# Substitutions in a nanobody against an archaeal RNA phosphodiesterase

The target was RNA 2',3'-cyclic phosphodiesterase from Archaeoglobales. The site spanned a helix, neighbouring strands and loops, and the binder was a 126-residue nanobody. However plausible, all structures and binding effects described here were predicted, not measured.

Target sequence: MRLFVAVDLSENVREEVYRLTRSFTPFNGVKTVEKENLHITLKFLGEVKESKLNKITEKLGEIDFEKFELSFRGIGFFPNISRMRVIWVGVKDDSKINILAEEVEKRLAELKFKRENRFKAHATIARIKRLNPSDKTRILNLLEGYEDREFGDMVVEKFVLKKSTLTPKGPIYEDVEVFELK

Starting nanobody: QVQLQESGGGLVQAGGSLRLSCAASERDLNVSAMGWFRQGPGKEREFAAAIKVYSGKTYYADSVKGRFTISRDNDKNTVYLQMNSLKPDDTAVYYCAARLFGSYGPRGSEEAYDYWGQGTQVTVSS

Computed backbone of the complex, before any changes:
């Protein structure tokens, strides 16, 4: 089963970010993320045997972390301009979510999941399958126009272990376990 | 890793002109805007001008508006600052700055920029 640890966006932030995604629907080869799927990934676990699930949920449950605020702003892409794959919305003041991501890394490293050295908090809003040079320029101009846009605030009250199932219409996410913050 | 290199600074008489250049070392940049800041003797570094890479929209500090023109070479990741009608008060170290996609902040604020050049001295004599 394909697993990842995430923070879901609040409903008000999802509404703001979803409105932004409509700017990308004219582009053939760009697939926008559905409103219900908007999240920040803390760690991707990859393909995991079902027999490991109880140990994973036990380790993640050991995390003791206070609630904190996030503000969503800024728009960018990964990995670089020659290979644009993912368009994303960023966060202001990522200090707390960076610490939470490190706690997740530490607990899962005890189960031999490989540590990731770089974490950048972001919410993926679109994926690029194919892009001709003309559409790439149009997208970059569009991104530049949103660089000062704010997409709202939320309180992070929980993180979630999610299962990803690939379908012909895209991924379906299911909550496996919810972990409340204090 | 981006390195910015300024050139074109020097000594000029009041009323004269100079053109500054700033070249970025890396081709695969996620740069959304380029800017110029300046720091005069005993002063804080201040915004002078900025240009958005894709739209070409420009921004100027009030103190240079109408005298300075920022422009960009589409092919070379190079930004220029044309400085006309120079005054002794324009004497400063001029810094080039680059803003990446994903950054946030007012375009006149130093914290909105991710990479900085070493600076080039402009001296305007009376």
């Amino acid at each position: 089963m394909r697993l990842f640890v995430a923070v879901d966006l609040s409903e008000n932030v999802r509404e703001e970010v979803y409105r932004l995604t409509r700017s990308f629907t004219p582009f053939n080869g760009v697939k926008t993320v559905e409103k219900e799927n908007l999240h920040i990934t803390l760690k991707f676990l990859g393909e995991v045997k079902e027999s490991k699930l109880n140990k994973i949920t036990e380790k993640l449950g050991e995390i003791d972390f206070e609630k904190f605020e996030l503000s969503f702003r800024g728009i960018g892409f990964f990995p670089n301009i020659s290979r644009m794959r993912v368009i994303w919305v960023g966060v202001k003041d990522d200090s707390k979510i960076n610490i939470l991501a490190e706690e997740v890394e530490k607990r899962l490293a005890e189960l031999k999941f490989k540590r990731e050295n770089r974490f950048k908090a972001h919410a993926t809003i679109a994926r690029i399958k194919r892009l001709n040079p003309s559409d790439k320029t149009r997208i970059l101009n569009l991104l530049e126009g949103y660089e000062d846009r704010e997409f709202g605030d939320m309180v992070v009250e929980k993180f979630v272990l999610k299962k990803s199932t690939l379908t012909p219409k895209g991924p379906i996410y299911e909550d496996v376990e919810v972990f409340e913050l204090k | 890793q981006v390195q910015l290199q300024e050139s074109g600074g020097g000594l000029v008489q009041a009323g004269g002109s100079l053109r500054l250049s700033c070249a970025a070392s890396e081709r695969d940049l996620n740069v959304s805007a380029m800017g110029w800041f300046r720091q005069g003797p005993g002063k804080e570094r201040e915004f002078a001008a900025a240009i958005k890479v894709y739209s070409g929209k420009t921004y100027y500090a009030d103190s240079v508006k109408g005298r300075f023109t920022i422009s960009r070479d589409n092919d070379k990741n190079t930004v220029y600052l044309q400085m006309n009608s120079l005054k002794p008060d324009d004497t400063a170290v001029y810094y080039c700055a680059a803003r990446l996609f994903g950054s946030y902040g007012p375009r006149g604020s130093e914290e909105a920029y991710d990479y900085w050049g070493q600076g080039t001295q402009v001296t305007v004599s009376s």

Residues are numbered sequentially along each chain, not by an antibody scheme. The target offered a hydrophobic patch (Phe77, Ile81, Leu140, Leu143) beside acidic residues (Glu144, Glu147, Asp148, Glu150). All three of the nanobody's binding loops, CDR1 to CDR3, touched this surface. Each mutant was made from the running best, initially the starting design.

## Arginine in place of both Ser55 and Phe101

Ser55 in CDR2 hydrogen-bonded to the target's Glu144, while Phe101 in CDR3 lay against the target's Phe77, Leu140, Leu143 and Glu144. For these substitutions, the model expected binding to fall sharply.

The mutant had no reliable placement. Burying a charge among hydrophobic side chains was a plausible cause, though either arginine could have been responsible.

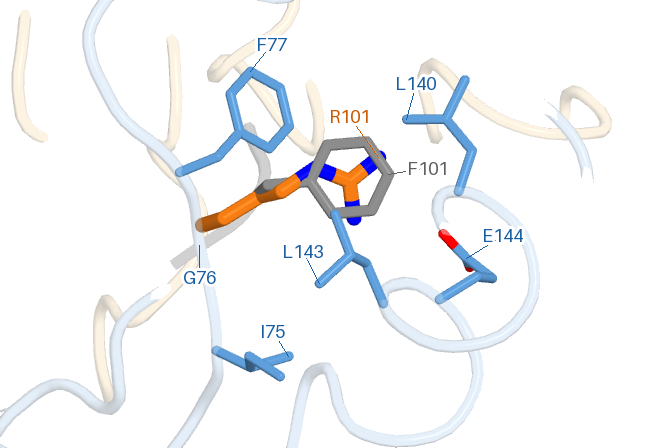
Arginine (orange) in place of Phe101 (gray), with target residues in blue, including Phe77, Leu140 and Leu143. Dashes in these pictures mark polar contacts in a single prediction; a bond that most other predictions lack is treated as absent in the text.

## Valine in place of Phe101, histidine in place of Arg107

Phe101 covered the hydrophobic patch, and Arg107, also in CDR3, formed salt bridges with the target's Glu147 and Asp148. Relative to the running best, this mutant was predicted to bind about the same, and it was not kept.

Valine reached only the target's Gly76 and Phe77, and histidine made no lasting contact. Either the lost interactions were worth little, or one substitution offset the other.

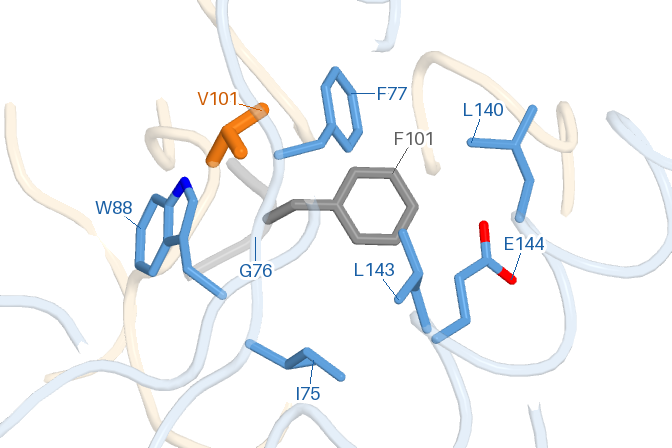
Valine in place of Phe101, near the target's Gly76, Phe77 and Leu140.

## Phenylalanine in place of Tyr54, asparagine in place of Gly102

Tyr54 in CDR2 rested on the target's helix at Leu140, Asn141 and Glu144. Gly102 in CDR3 hydrogen-bonded, backbone to backbone, with the target's Ile75. Following these substitutions, the target was expected to be bound worse than by the running best.

Phenylalanine traded the target's Asn141 for Ile81. Asparagine lost the backbone pairing and met the target's Arg73, Gly74 and Trp88, while the binder's Arg99 came close to the like-charged Arg73. CDR3 may have shifted unfavorably, though the missing tyrosine hydroxyl could also have mattered.

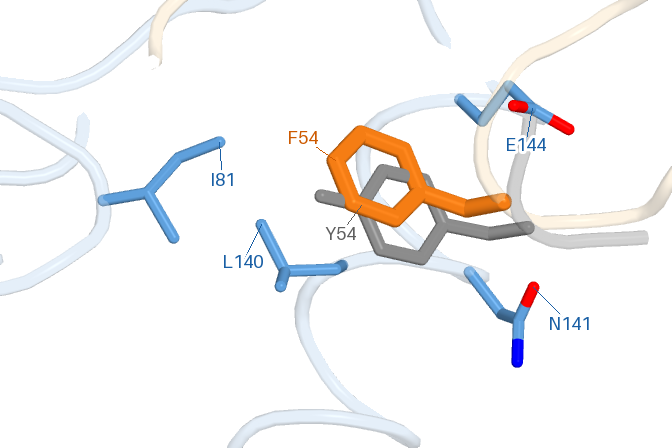
Phenylalanine in place of Tyr54, with the target's Ile81, Leu140, Asn141 and Glu144.

## Threonine in place of Ser32, histidine in place of Arg99

Ser32 in CDR1 hydrogen-bonded to the target's Glu147, and Arg99 in CDR3 paired with the target's Glu147 and Asp148. Against the running best, this mutant was computed to bind far more weakly.

No dependable complex emerged. Histidine, shorter than arginine and mostly uncharged, probably served the carboxylates poorly, and threonine's extra methyl may have added crowding.

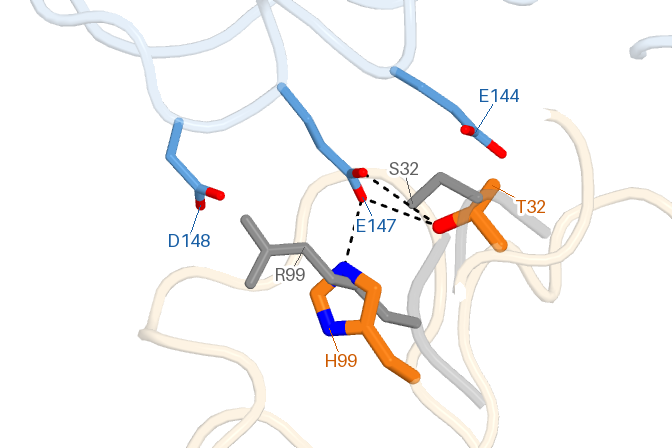
Histidine in place of Arg99 and threonine in place of Ser32, near the target's Glu147 and Asp148.

## Tryptophan in place of Tyr54, asparagine in place of Gly102

Tyr54 lay along the target's helix, and Gly102 paired with the target's Ile75. For this combination, the model expected binding to fall.

Tryptophan kept the target's Leu140 and Glu144 but lost Asn141. Asparagine preserved the backbone bond this time, so breaking it could not explain both asparagine mutants. Both gained contact with the target's Trp88 and gave up its Asn141, and either change may have been costly.

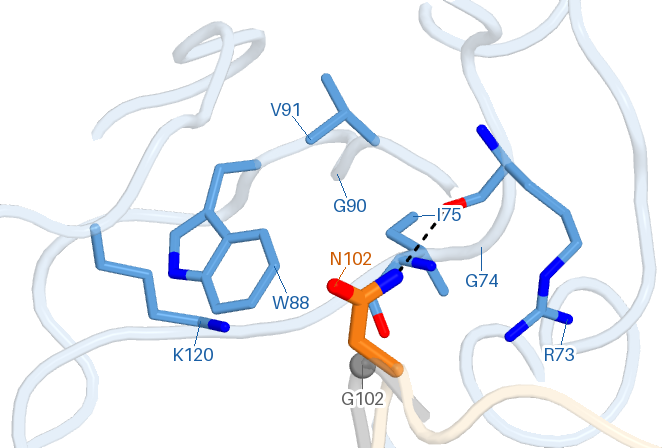
Asparagine in place of Gly102, near the target's Arg73, Ile75 and Trp88.

## Tyrosine in place of Lys52, alanine in place of Arg107

Lys52 in CDR2 leaned on the target's Glu144 and formed a salt bridge with its Glu147. Arg107 bridged to the target's Glu147 and Asp148. Relative to the running best, this mutant was predicted to bind far better, and both substitutions were carried forward.

Tyrosine stayed against Glu144, while alanine had no steady partner. The binder's Arg99 and Gly105 gained hydrogen bonds to the backbone of the target's Glu147, although the binder's Asp28 let go of the target's Asn80. Removing two long, positive side chains may have relieved repulsion around Arg99 and let CDR3 settle closer. Neither substitution could be credited alone.

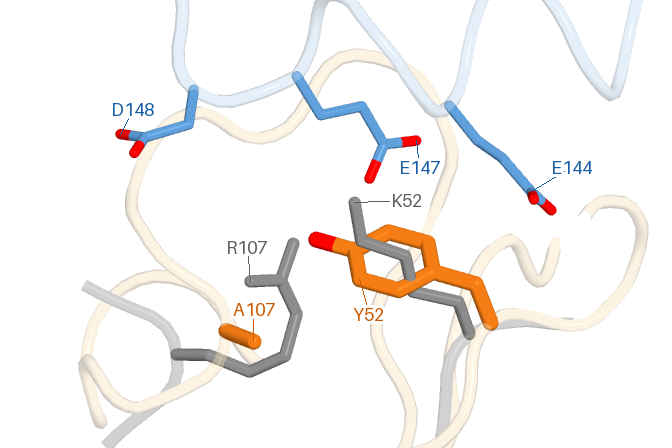
Tyrosine in place of Lys52 and alanine in place of Arg107, with the target's Glu144, Glu147 and Asp148.

## Phenylalanine in place of Asn30, glycine in place of Ser32

Asn30 in CDR1 touched the target's Phe77 and hydrogen-bonded to the backbone of its Ile81. Ser32 bonded to the target's Glu147. Following these substitutions, the target was expected to be bound far worse than by the running best.

The model could not position the mutant with confidence. Neither new residue has a side chain able to hydrogen-bond, which may have left CDR1 unanchored.

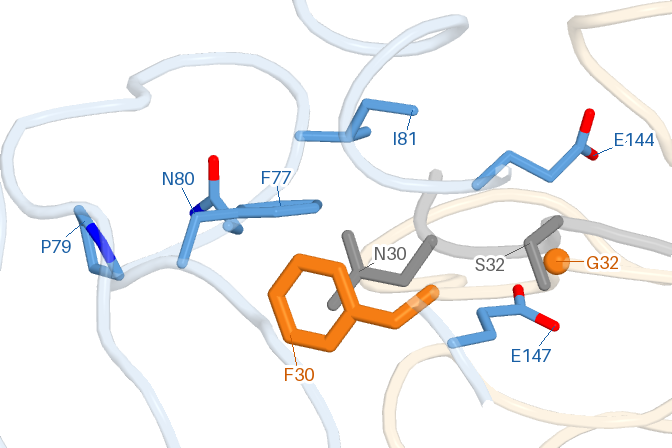
Phenylalanine in place of Asn30 and glycine in place of Ser32, near the target's Phe77, Ile81 and Glu147.

## Methionine in place of Asn30, asparagine in place of Tyr104

Asn30 held the target's Ile81 backbone. Tyr104 in CDR3 lay across the target's Arg73, Asp148, Arg149 and Glu150, hydrogen-bonding to the last. Against the running best, the mutant was modelled as a far weaker binder.

Its contacts were uncertain. Methionine lacks asparagine's amide and asparagine lacks tyrosine's broad ring, so both loops may have lost their grip.

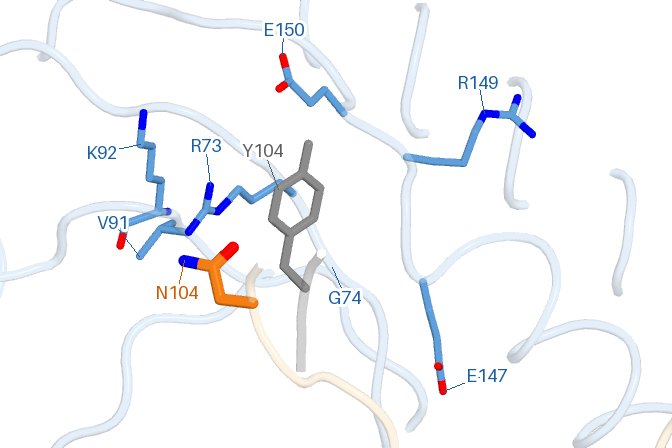
Asparagine in place of Tyr104, laid onto the earlier design's pose near the target's Arg73, Arg149 and Glu150.

## Arginine in place of Asn30, tryptophan in place of Tyr54

Asn30 sat by the target's Phe77 and Ile81, and Tyr54 now touched the target's Ile81 as well as its helix. For these substitutions, the model expected binding to fall steeply.

No trustworthy arrangement was found. Both replacements were larger and might not have fitted around that isoleucine.

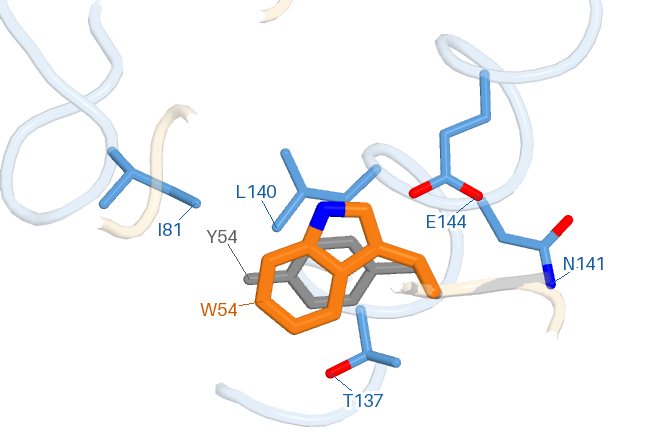
Tryptophan in place of Tyr54, overlaid on the earlier design's pose with the target's Ile81, Leu140 and Asn141.

## Threonine in place of Ser55, histidine in place of Phe101

Ser55 bonded to the target's Glu144, and Phe101 occupied the hydrophobic patch. Relative to the running best, this mutant was predicted to bind far worse.

Its position remained unresolved. Histidine, like arginine earlier, brought polarity to the patch, whereas the tolerated valine mutant did not. That suggested a need for hydrophobicity at position 101, but both polar mutants also changed Ser55.

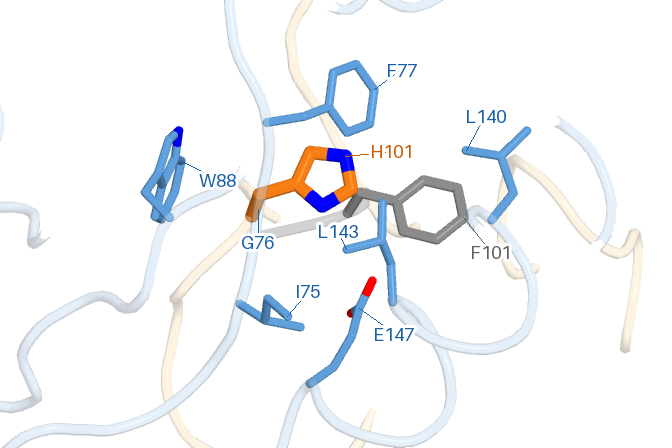
Histidine in place of Phe101, among the target's Phe77, Trp88, Leu140 and Leu143.

## Arginine in place of Tyr52, tyrosine in place of Arg99

Tyr52 rested on the target's Glu144, while Arg99 held both the side chain and backbone of the target's Glu147. Following this swap, the target was expected to be bound worse than by the running best.

The new arginine kept the Glu144 contact and formed a salt bridge with Glu147, which the new tyrosine only grazed. A charge supplied from CDR2 apparently could not replace Arg99's fuller hold.

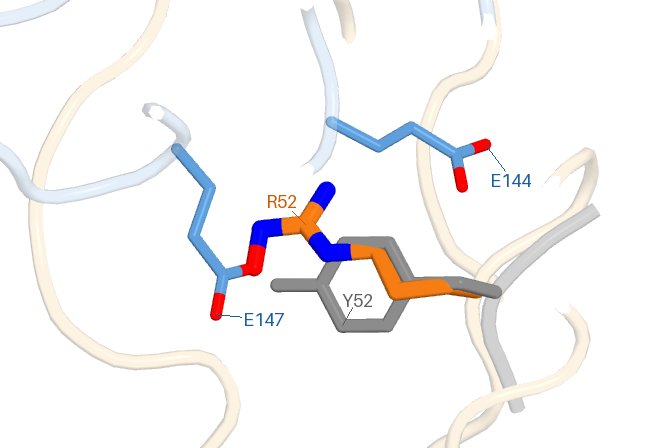
Arginine in place of Tyr52, with the target's Glu144 and Glu147.

## Tyrosine in place of Leu29, leucine in place of Tyr54

Leu29 in CDR1 and Tyr54 both touched the target's Ile81, and Tyr54 also covered the helix. Against the running best, this mutant was computed to bind much more weakly.

There was no convincing complex to inspect. Leucine may have covered the helix less well than a flat ring, or tyrosine may have crowded CDR1.

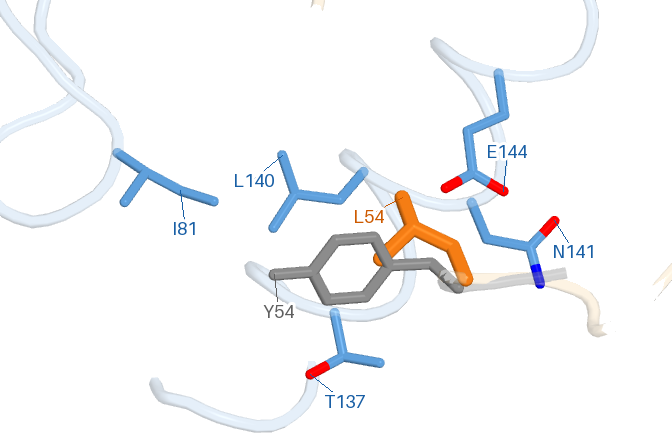
Leucine in place of Tyr54, laid onto the earlier design's pose near the target's Ile81, Leu140 and Glu144.

## Tyrosine in place of Asn30, arginine in place of Ser55

Asn30 and Ser55 hydrogen-bonded to the target's Ile81 and Glu144, respectively. For this pair, the model expected a large fall in binding.

The mutant could not be placed reliably. Arginine can pair with glutamate, but bulky side chains probably could not reproduce the close bonds of these small polar residues.

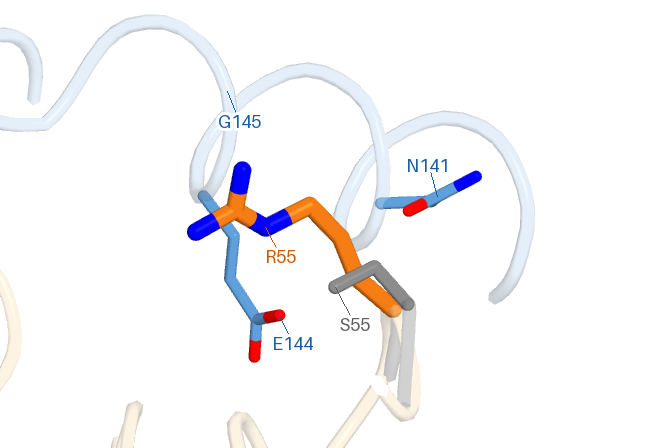
Arginine in place of Ser55, near the target's Asn141, Glu144 and Gly145.

## Leucine in place of Tyr54, arginine in place of Gly102

Tyr54 spanned the target's Ile81 and helix, and Gly102 lay against the target's Ile75 backbone. Relative to the running best, the mutant was predicted to bind far worse.

Its binding geometry was unclear. Losing the ring and forcing a long side chain against the strand were both plausible costs. Gly102 never changed without Tyr54, so their effects could not be separated.

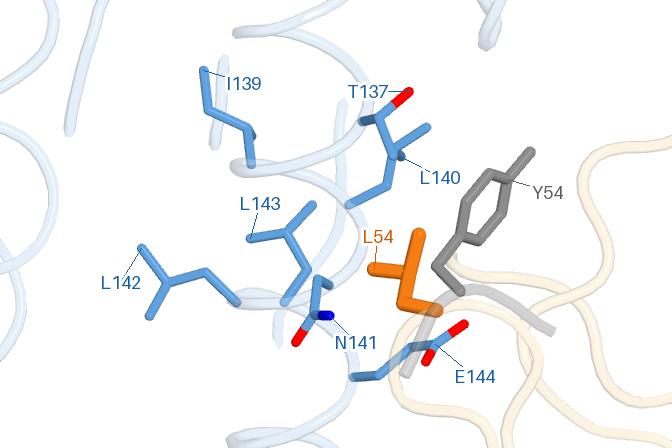
Leucine in place of Tyr54, overlaid on the earlier design's pose beside the target's Thr137, Leu140, Asn141 and Glu144.

## Leucine in place of Tyr104, arginine in place of Pro106

Tyr104 covered the target's Arg73 and Asp148 through Glu150, while nearby Pro106 just brushed Asp148. Following these substitutions, the target was expected to be bound far worse than by the running best.

Leucine instead met the target's Gly74 and Gly90, its backbone bonding to Arg73. Arginine formed a salt bridge with Glu150 but also approached the positive Arg73. The binder's Asn30 and Arg99 lost their bonds to the target's backbone. The new charge pairing probably could not repay this wider disturbance.

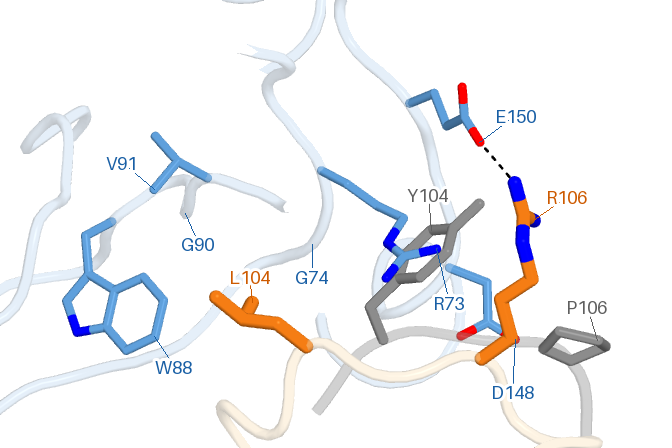
Leucine in place of Tyr104 and arginine in place of Pro106, with the target's Arg73, Gly74 and Glu150.

## Serine in place of Leu29, threonine in place of Ser103

Leu29 lay against the target's Ile81, and Ser103 in CDR3 scarcely reached the target's Glu147. Against the running best, this mutant was predicted to bind more tightly, and both substitutions were kept.

Serine only skimmed Ile81, and threonine remained at the fringe of Glu147. The contacts did not explain the gain.

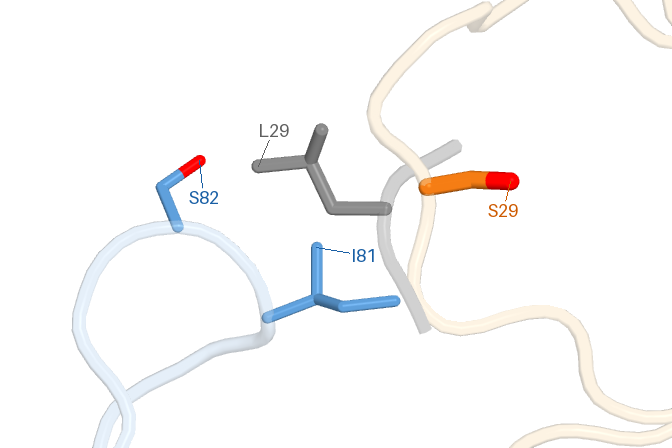
Serine in place of Leu29, near the target's Ile81 and Ser82.

## The final design and what this target wants

The overall best carried serine in place of Leu29, tyrosine in place of Lys52, threonine in place of Ser103 and alanine in place of Arg107. It was predicted to bind far better than the start, with a confidently modelled interface.

Final nanobody: QVQLQESGGGLVQAGGSLRLSCAASERDSNVSAMGWFRQGPGKEREFAAAIYVYSGKTYYADSVKGRFTISRDNDKNTVYLQMNSLKPDDTAVYYCAARLFGTYGPAGSEEAYDYWGQGTQVTVSS

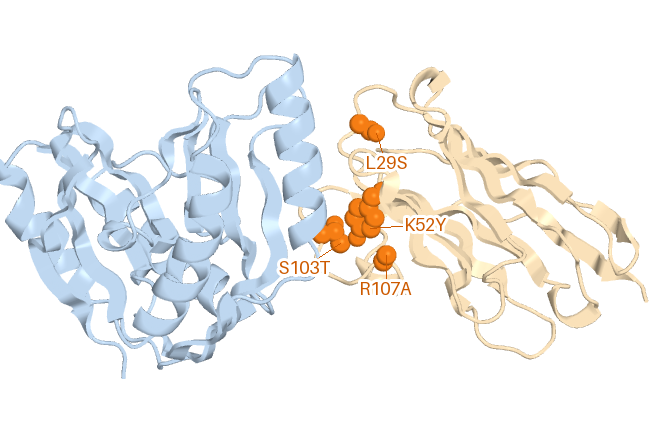
The final complex, with the target pale blue, the binder pale orange and side chains that differ from the start as orange spheres.

Because substitutions came in pairs, preferences at single positions remained inferences. The predictions favored tyrosine at binder position 54 against the helix, tyrosine at 104 beside the target's Glu150, and a hydrophobic residue at 101. They favored small hydrogen-bonding residues at 30, 32 and 55, glycine at 102 beside the strand, and arginine at 99 to hold the target's Glu147.

They disfavored mutants that added bulk at binder positions 30, 55 or 102, put polarity at 101, or replaced Tyr54 or Tyr104. Although the site was acidic, no mutant that introduced an arginine improved predicted binding. The predictions instead favored a well-placed Arg99, neutral residues at 52 and 107, and hydrogen bonds to the target's backbone.